# A nanobody against a helical surface of a DUF5655 protein

A binder for this site has to cover helices on which basic, acidic, hydrophobic and aromatic side chains lie close together. Each charge it buries needs a partner, and each nonpolar patch needs a side chain of suitable shape. The target is a DUF5655 domain-containing protein from Balneolaceae, possibly just one domain of it.

Target sequence: MGTNEEALSTAIQKLRNNLSDIARVQEWADFMGYEDPKTFGEKFHQHYNVRPHRAMVYIRLKSVARYLRDPEDYSNHHIARVHSFPGEKALNNFTNYHTGYCPTDLKTMPEEQVHALLEKLGSKIRE

Starting nanobody: QVQLQESGGGLVQAGGSLRLSCAASGTDSDFDEMGWYRQAPGKERELVAGISYFGRTKYADSVKSRFTISRDNAKNTVYLQMNSLKPEDTAVYYCAARDFLISTEYYWGQGTQVTVSS

The structures are predictions, and every change in binding comes from a computational model's assessment of them, with nothing measured. Residues are numbered sequentially along each chain, without an antibody numbering scheme. Substitutions are always in the nanobody, and each round is compared with the working design, the best so far.

## Hydrophobic contacts and the charges around them

Round 1 makes R56→K + L101→N + T104→N. In CDR2, R56 contacts target E111 and forms a salt bridge with E112. In CDR3, L101 rests against target A55, Y58 and I59, while T104 grazes R126. The variant ranks far lower, with no reliable pose. Putting an amide on a nonpolar patch is a plausible cause, though the substitutions cannot be separated.

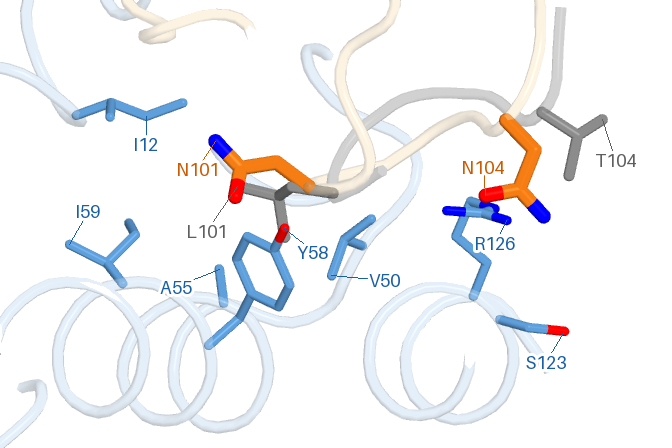
L101→N and T104→N laid onto the earlier pose near target A55, Y58, I59 and R126, with old side chains gray, new ones orange and target residues blue. The close-ups each come from a single predicted structure, whose polar contacts are dashed; only those that persist from model to model count as bonds in the text.

Round 2 tries D30→Q + L101→E, changing that same leucine and a CDR1 aspartate that pairs with target R16 and hydrogen-bonds through its backbone to K62. Predicted binding is much weaker, and the model cannot place the nanobody confidently. Removing a charge from an ion pair and adding one to a hydrophobic patch could both be costly.

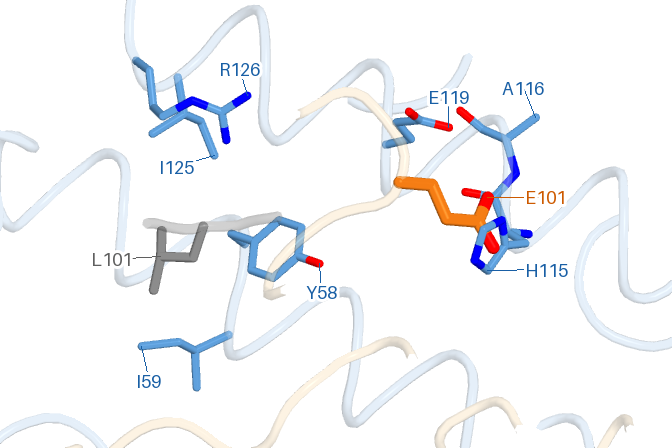
L101→E laid onto the earlier pose near target Y58 and I59.

In round 3, D32→V + S52→Y + G55→R replaces an aspartate bonded to target Y58 and K62, a serine hydrogen-bonded to E111, and a glycine that just brushes E111. The ranking is essentially unchanged, so the starting design stays. V32 and Y52 both lean on target H115, Y52 also covers E111, and R55 contributes little contact. New packing may offset the lost polar bonds.

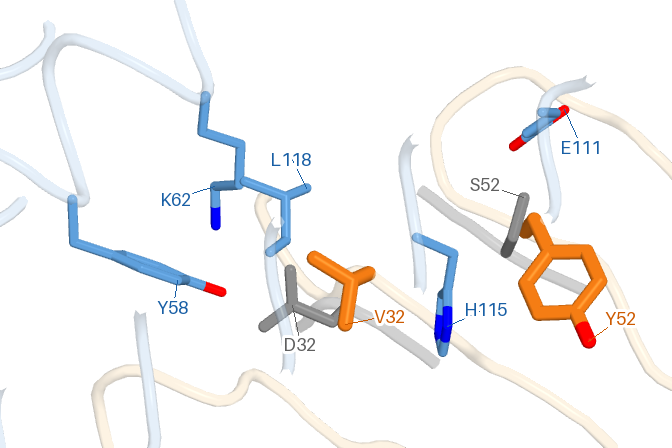
D32→V and S52→Y with target Y58, K62, E111 and H115.

## The CDR1 edge and the center of CDR3

Round 4 is D28→N + F100→L. D28 lies against target I12 and Q13, with hydrogen bonds to Q13 and R16, and the F100 ring contacts target Y58, H115, L118 and E119. The variant is less likely to bind, by the model. N28 only rests on target Q13, while L100 keeps E119 and a backbone bond to R126. Leucine seems unable to span the surface that the ring covers, although the CDR1 losses may count too.

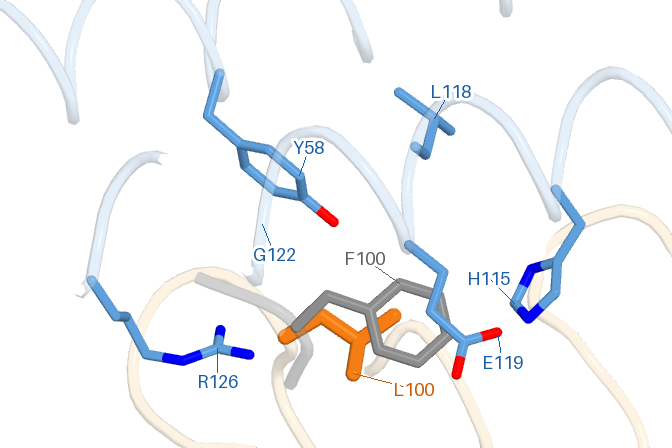
F100→L with target Y58, H115, L118 and E119.

Round 5 combines D30→N + Y53→R + F100→L. Besides the D30 salt bridge and the F100 ring, this alters Y53, which lies along target K62 and R66 and hydrogen-bonds to the latter. It ranks far lower and yields no dependable pose. Losing an acid while adding an arginine probably sets up repulsion on this basic stretch.

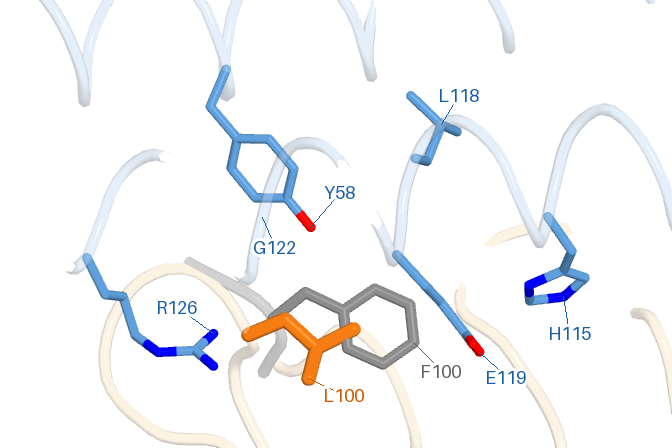
F100→L with target Y58, H115, L118, E119 and R126.

Round 6 applies D28→T + F100→Y + T104→G to the aspartate beside target Q13, the ring beside H115 and the threonine skimming R126. Predicted binding is stronger, and this becomes the working design. Y100 preserves the ring's contacts and hydrogen-bonds to target H115, which nanobody E33 no longer touches. T28 bonds to the backbone of target S9, and L101 now reaches target I125. Adding a polar bond without sacrificing packing is a likely benefit, but the gain belongs to the whole set.

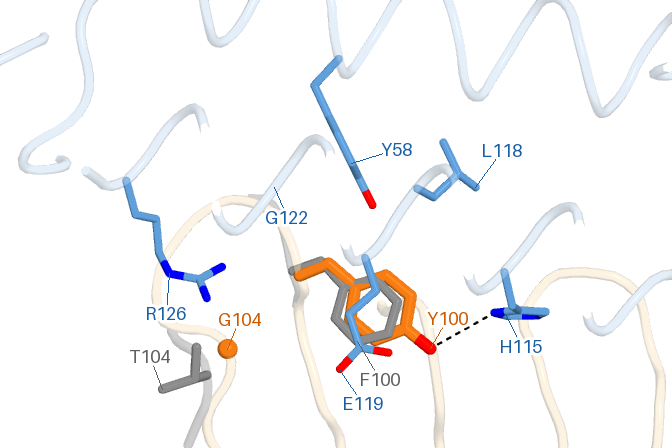
F100→Y and T104→G with target Y58, H115, L118 and R126.

## Packing by CDR2 and CDR3

Round 7 introduces F54→N + R56→K + L101→G. F54 sits among target A65, R66, R69, E111, V114, H115 and L118; R56 leans on E111; and L101 covers A55, Y58, I59 and I125. By the model, binding is far less likely, and no convincing pose emerges. The loss of large hydrophobic side chains from both loops could explain it.

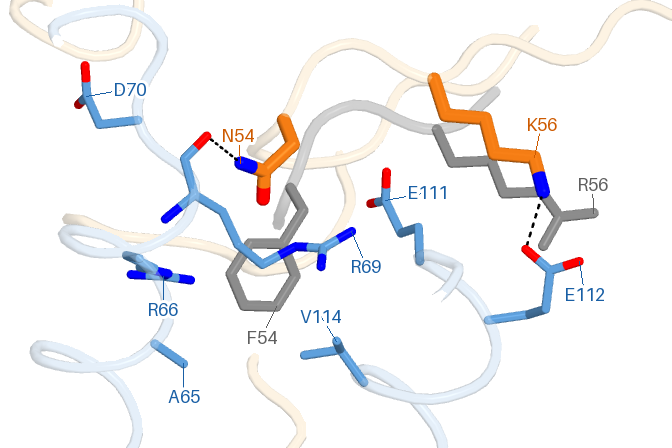
F54→N and R56→K with target A65, R66, E111 and V114.

Round 8 makes G55→D + Y100→I + I102→S. G55 has no lasting contact, Y100 packs and bonds at target H115, and I102 rests on target Y48. The ranking falls a long way. I100 loses target H115 and L118, S102 leaves Y48, and D55 finds no steady partner. As in round 4, an aliphatic side chain appears to be a poor stand-in for the ring.

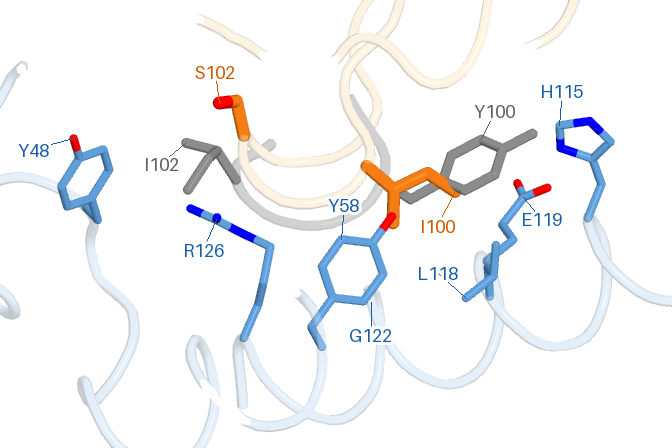
Y100→I and I102→S with target Y48, Y58, H115 and L118.

In round 9, D30→S + L101→Y + I102→T changes the partner of target R16 and the hydrophobic pair over target I59 and Y48. Predicted binding is far weaker, with the pose unresolved. Tyrosine may be too bulky for the leucine's place, while the other substitutions give up charge and nonpolar surface.

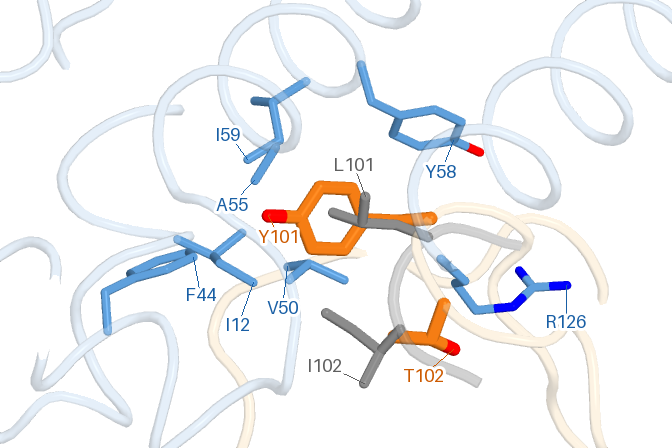
L101→Y and I102→T laid onto the earlier pose near target I12, A55, Y58 and I59.

## Around target K62 and Y48

Round 10 tries D32→E + S52→T + Y53→F. D32 bonds to target Y58 and K62, S52 contacts E111 and H115, and Y53 packs along K62 and R66, hydrogen-bonding to R66. This variant ranks higher and is carried forward. E32 keeps the aspartate's bonds and adds packing on the same residues, while T52 behaves like the serine. F53 gives up the hydrogen bond but reaches target H115 and L118. Closer nonpolar contact probably outweighs the lost hydroxyl.

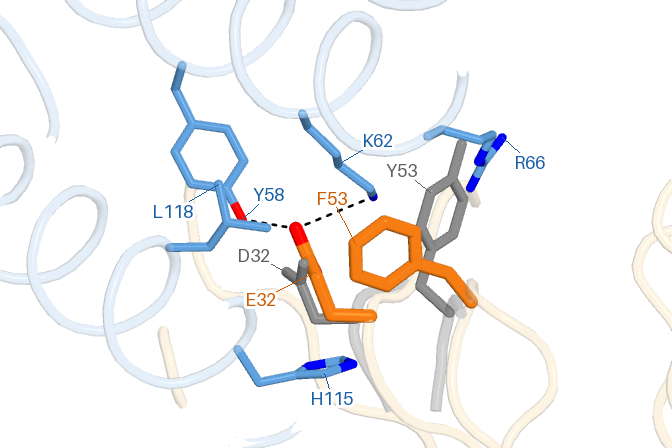
Y53→F and D32→E with target Y58, K62, R66, H115 and L118.

Round 11 pairs S29→F + K58→Y. S29 scarcely reaches target R16, and the nanobody's K58 has no steady contact. The result is more likely to bind, by the model, and becomes the working design. F29 settles against target I12 and Y48, whereas the nanobody's new Y58 still makes no lasting contact. The added hydrophobic packing is the likelier cause, though it is not tested alone.

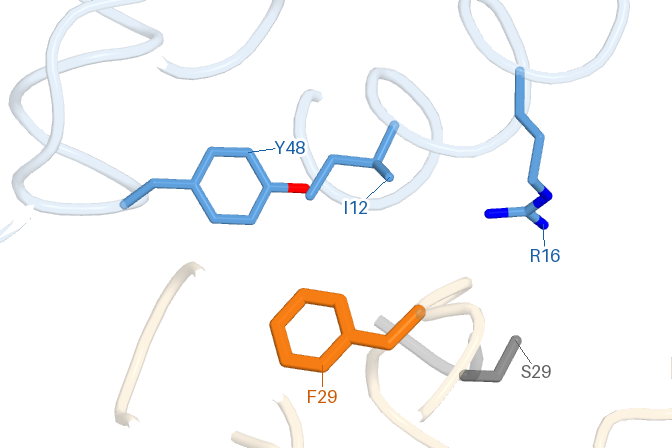
S29→F with target I12, R16 and Y48.

## Charge and shape across the loops

Round 12, F53→H + R98→G, replaces the ring lying on target K62, R66, H115 and L118 and the arginine paired with target E119. It ranks far lower, without a trustworthy pose. Histidine may be too polar here, and glycine removes a salt bridge and could loosen CDR3. Round 3 loses that bridge without a net penalty, so the bridge alone may not explain the drop.

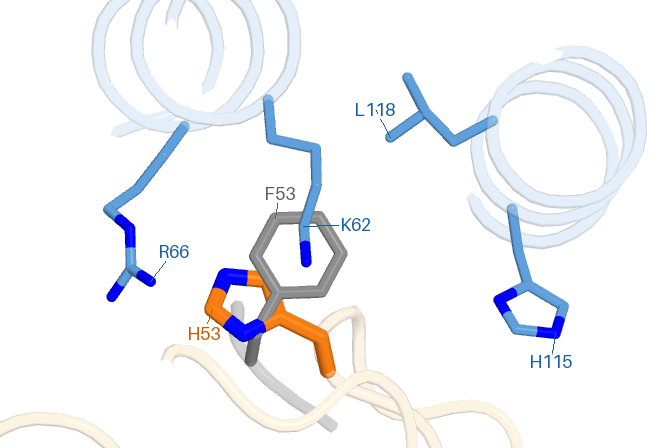
F53→H with target K62, R66, H115 and L118.

Round 13 makes D30→W + L101→V + G104→E. By now D30 forms salt bridges with target K62 and R66, L101 still covers the patch around I59, and G104 hardly meets R126. Predicted binding weakens sharply, and no pose is credible. Tryptophan cannot replace the ion pairs, and valine may be too short for the patch.

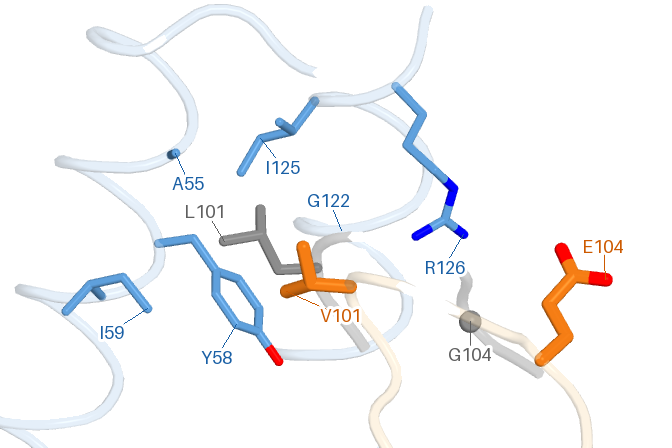
L101→V and G104→E with target A55, Y58, I59, I125 and R126.

In round 14, T28→Q + Y100→S + I102→Q alters the threonine bonded to target S9, the ring at H115, and the isoleucine now touching I12 and Y48. The model finds binding much less likely and cannot settle on a pose. Polar replacements presumably leave the hydrophobic surface under CDR3 poorly covered.

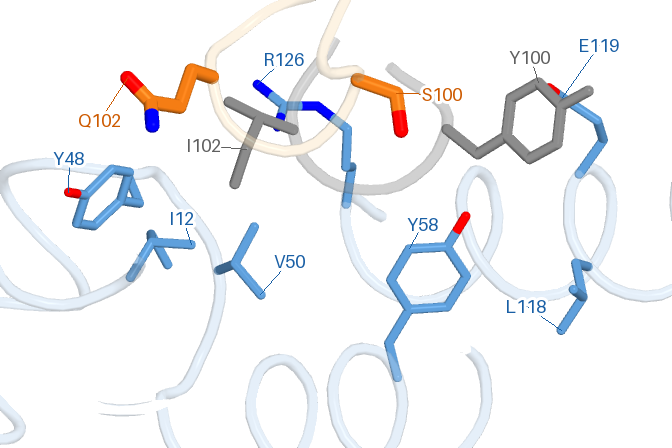
Y100→S and I102→Q with target I12, Y48, Y58 and L118.

Round 15 changes a cluster of rings through F53→G + F54→V + Y100→W. Together the originals cover target Y58, K62, A65, R66, V114, H115 and L118, among others. The variant ranks far lower, and its placement is uncertain. Shrinking both CDR2 rings may be enough to explain this, so tryptophan's own effect remains unknown.

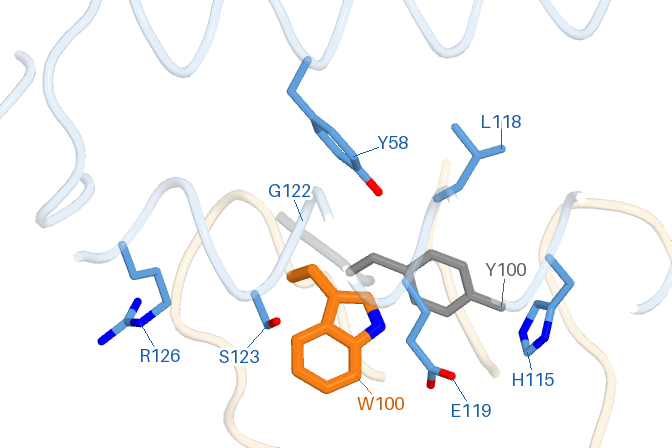
Y100→W with target Y58, H115, L118 and E119.

Round 16 is E32→R + L101→V, replacing the glutamate bonded to target Y58 and K62 and the leucine over A55 and I59. Predicted binding is much weaker. The pose shifts, leaving R32 without steady contact, V101 just grazing target Q13, and T28 stripped of its contacts. Since valine at 32 is tolerated in round 3, repulsion from target K62 or the shortened side chain at 101 seems a better explanation than the lost salt bridge.

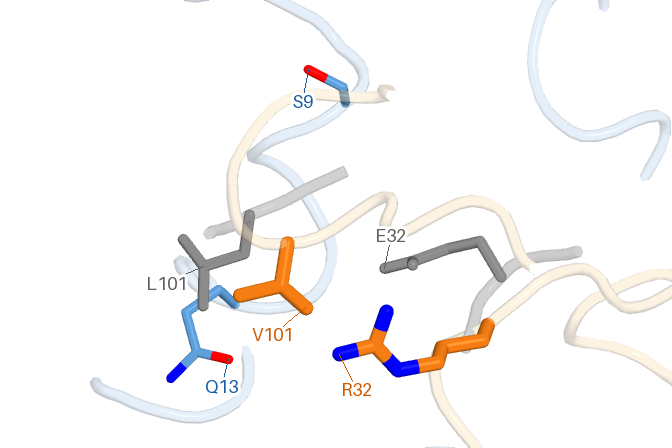
L101→V and E32→R near target S9 and Q13, with the old binder laid onto the new pose.

## The rim of the interface

Round 17 tries T27→Y + T52→N + S103→N. T27 has no steady contact, T52 bonds to target E111 and touches H115, and the S103 backbone bonds to target R126. It ranks lower. Y27 reaches target S9, H47 and Y48, and N52 adds a bond to H115, but T28 and position 103 lose their hydrogen bonds. The new contacts may come at the price of displacing the loops.

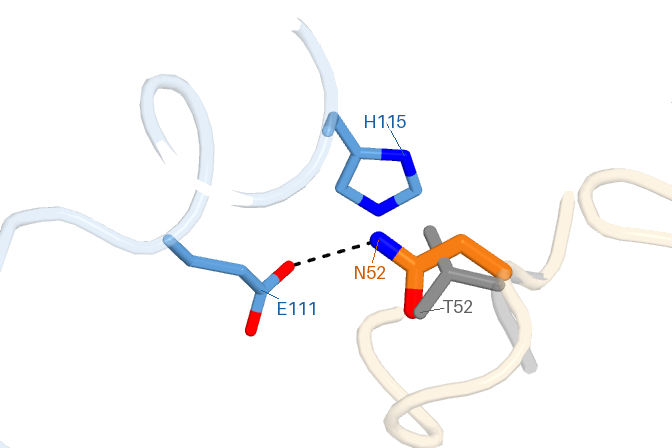
T52→N with target E111 and H115.

Round 18 makes T28→N + R56→H + G104→E. T28 bonds to target S9 and R16, R56 forms a salt bridge with E111, and G104 sits just within reach of R126. By the model, the variant is far less likely to bind. N28 only packs against target I12, H56 loses the salt bridge, and E104 touches R126 without forming one. F29 also leaves target I12 and Y48, suggesting that CDR1 is disturbed.

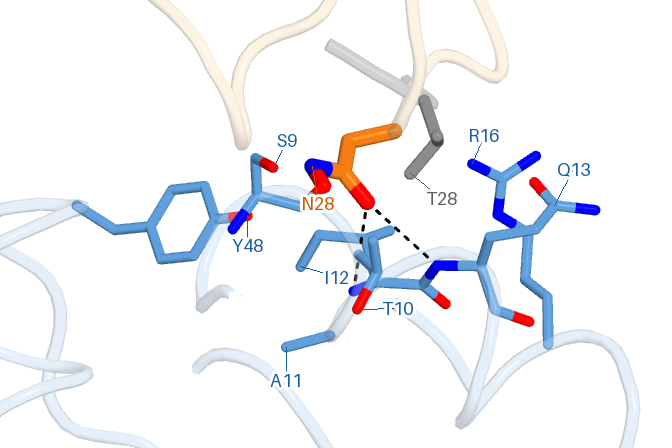
T28→N with target S9, I12, Q13 and R16.

## What this target wants

The best design is the one from round 11, which also carries the substitutions of rounds 6 and 10. It ranks far higher than the start, and its predicted interface is confident.

Final nanobody: QVQLQESGGGLVQAGGSLRLSCAASGTTFDFEEMGWYRQAPGKERELVAGITFFGRTYYADSVKSRFTISRDNAKNTVYLQMNSLKPEDTAVYYCAARDYLISGEYYWGQGTQVTVSS

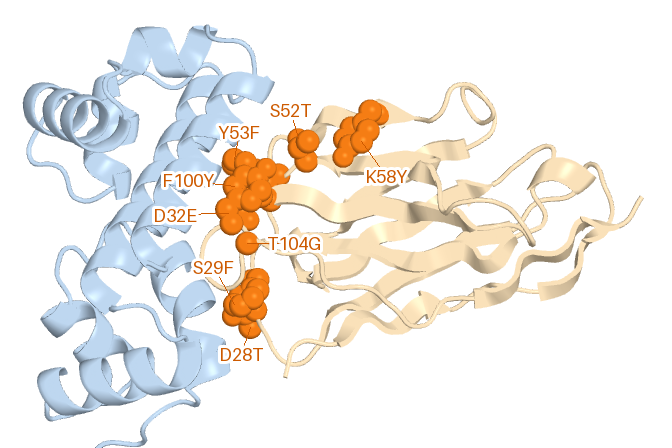
The final complex, with the target pale blue, the binder pale orange and side chains that differ from the start as orange spheres.

The predictions favor a hydrophobic core with well-matched charges around it, though combined substitutions make each positional preference an inference. On the nanobody, they favor phenylalanines at 53 and 54 and tyrosine at 100, surrounding target H115 and L118. Leucine at 101 suits target A55, Y58 and I59, and every variant that replaces it ranks far lower. F29 and I102 cover target I12 and Y48.

Around that core, the model prefers acids at 30 and 32 facing the target's K62 and R66 region, and arginines at 56 and 98 facing target E111 and E119. Threonines at 28 and 52 and the backbone of S103 supply hydrogen bonds. The predictions argue against positive charge near target K62, small or polar replacements for the core residues, and extra rim contacts that cost existing hydrogen bonds.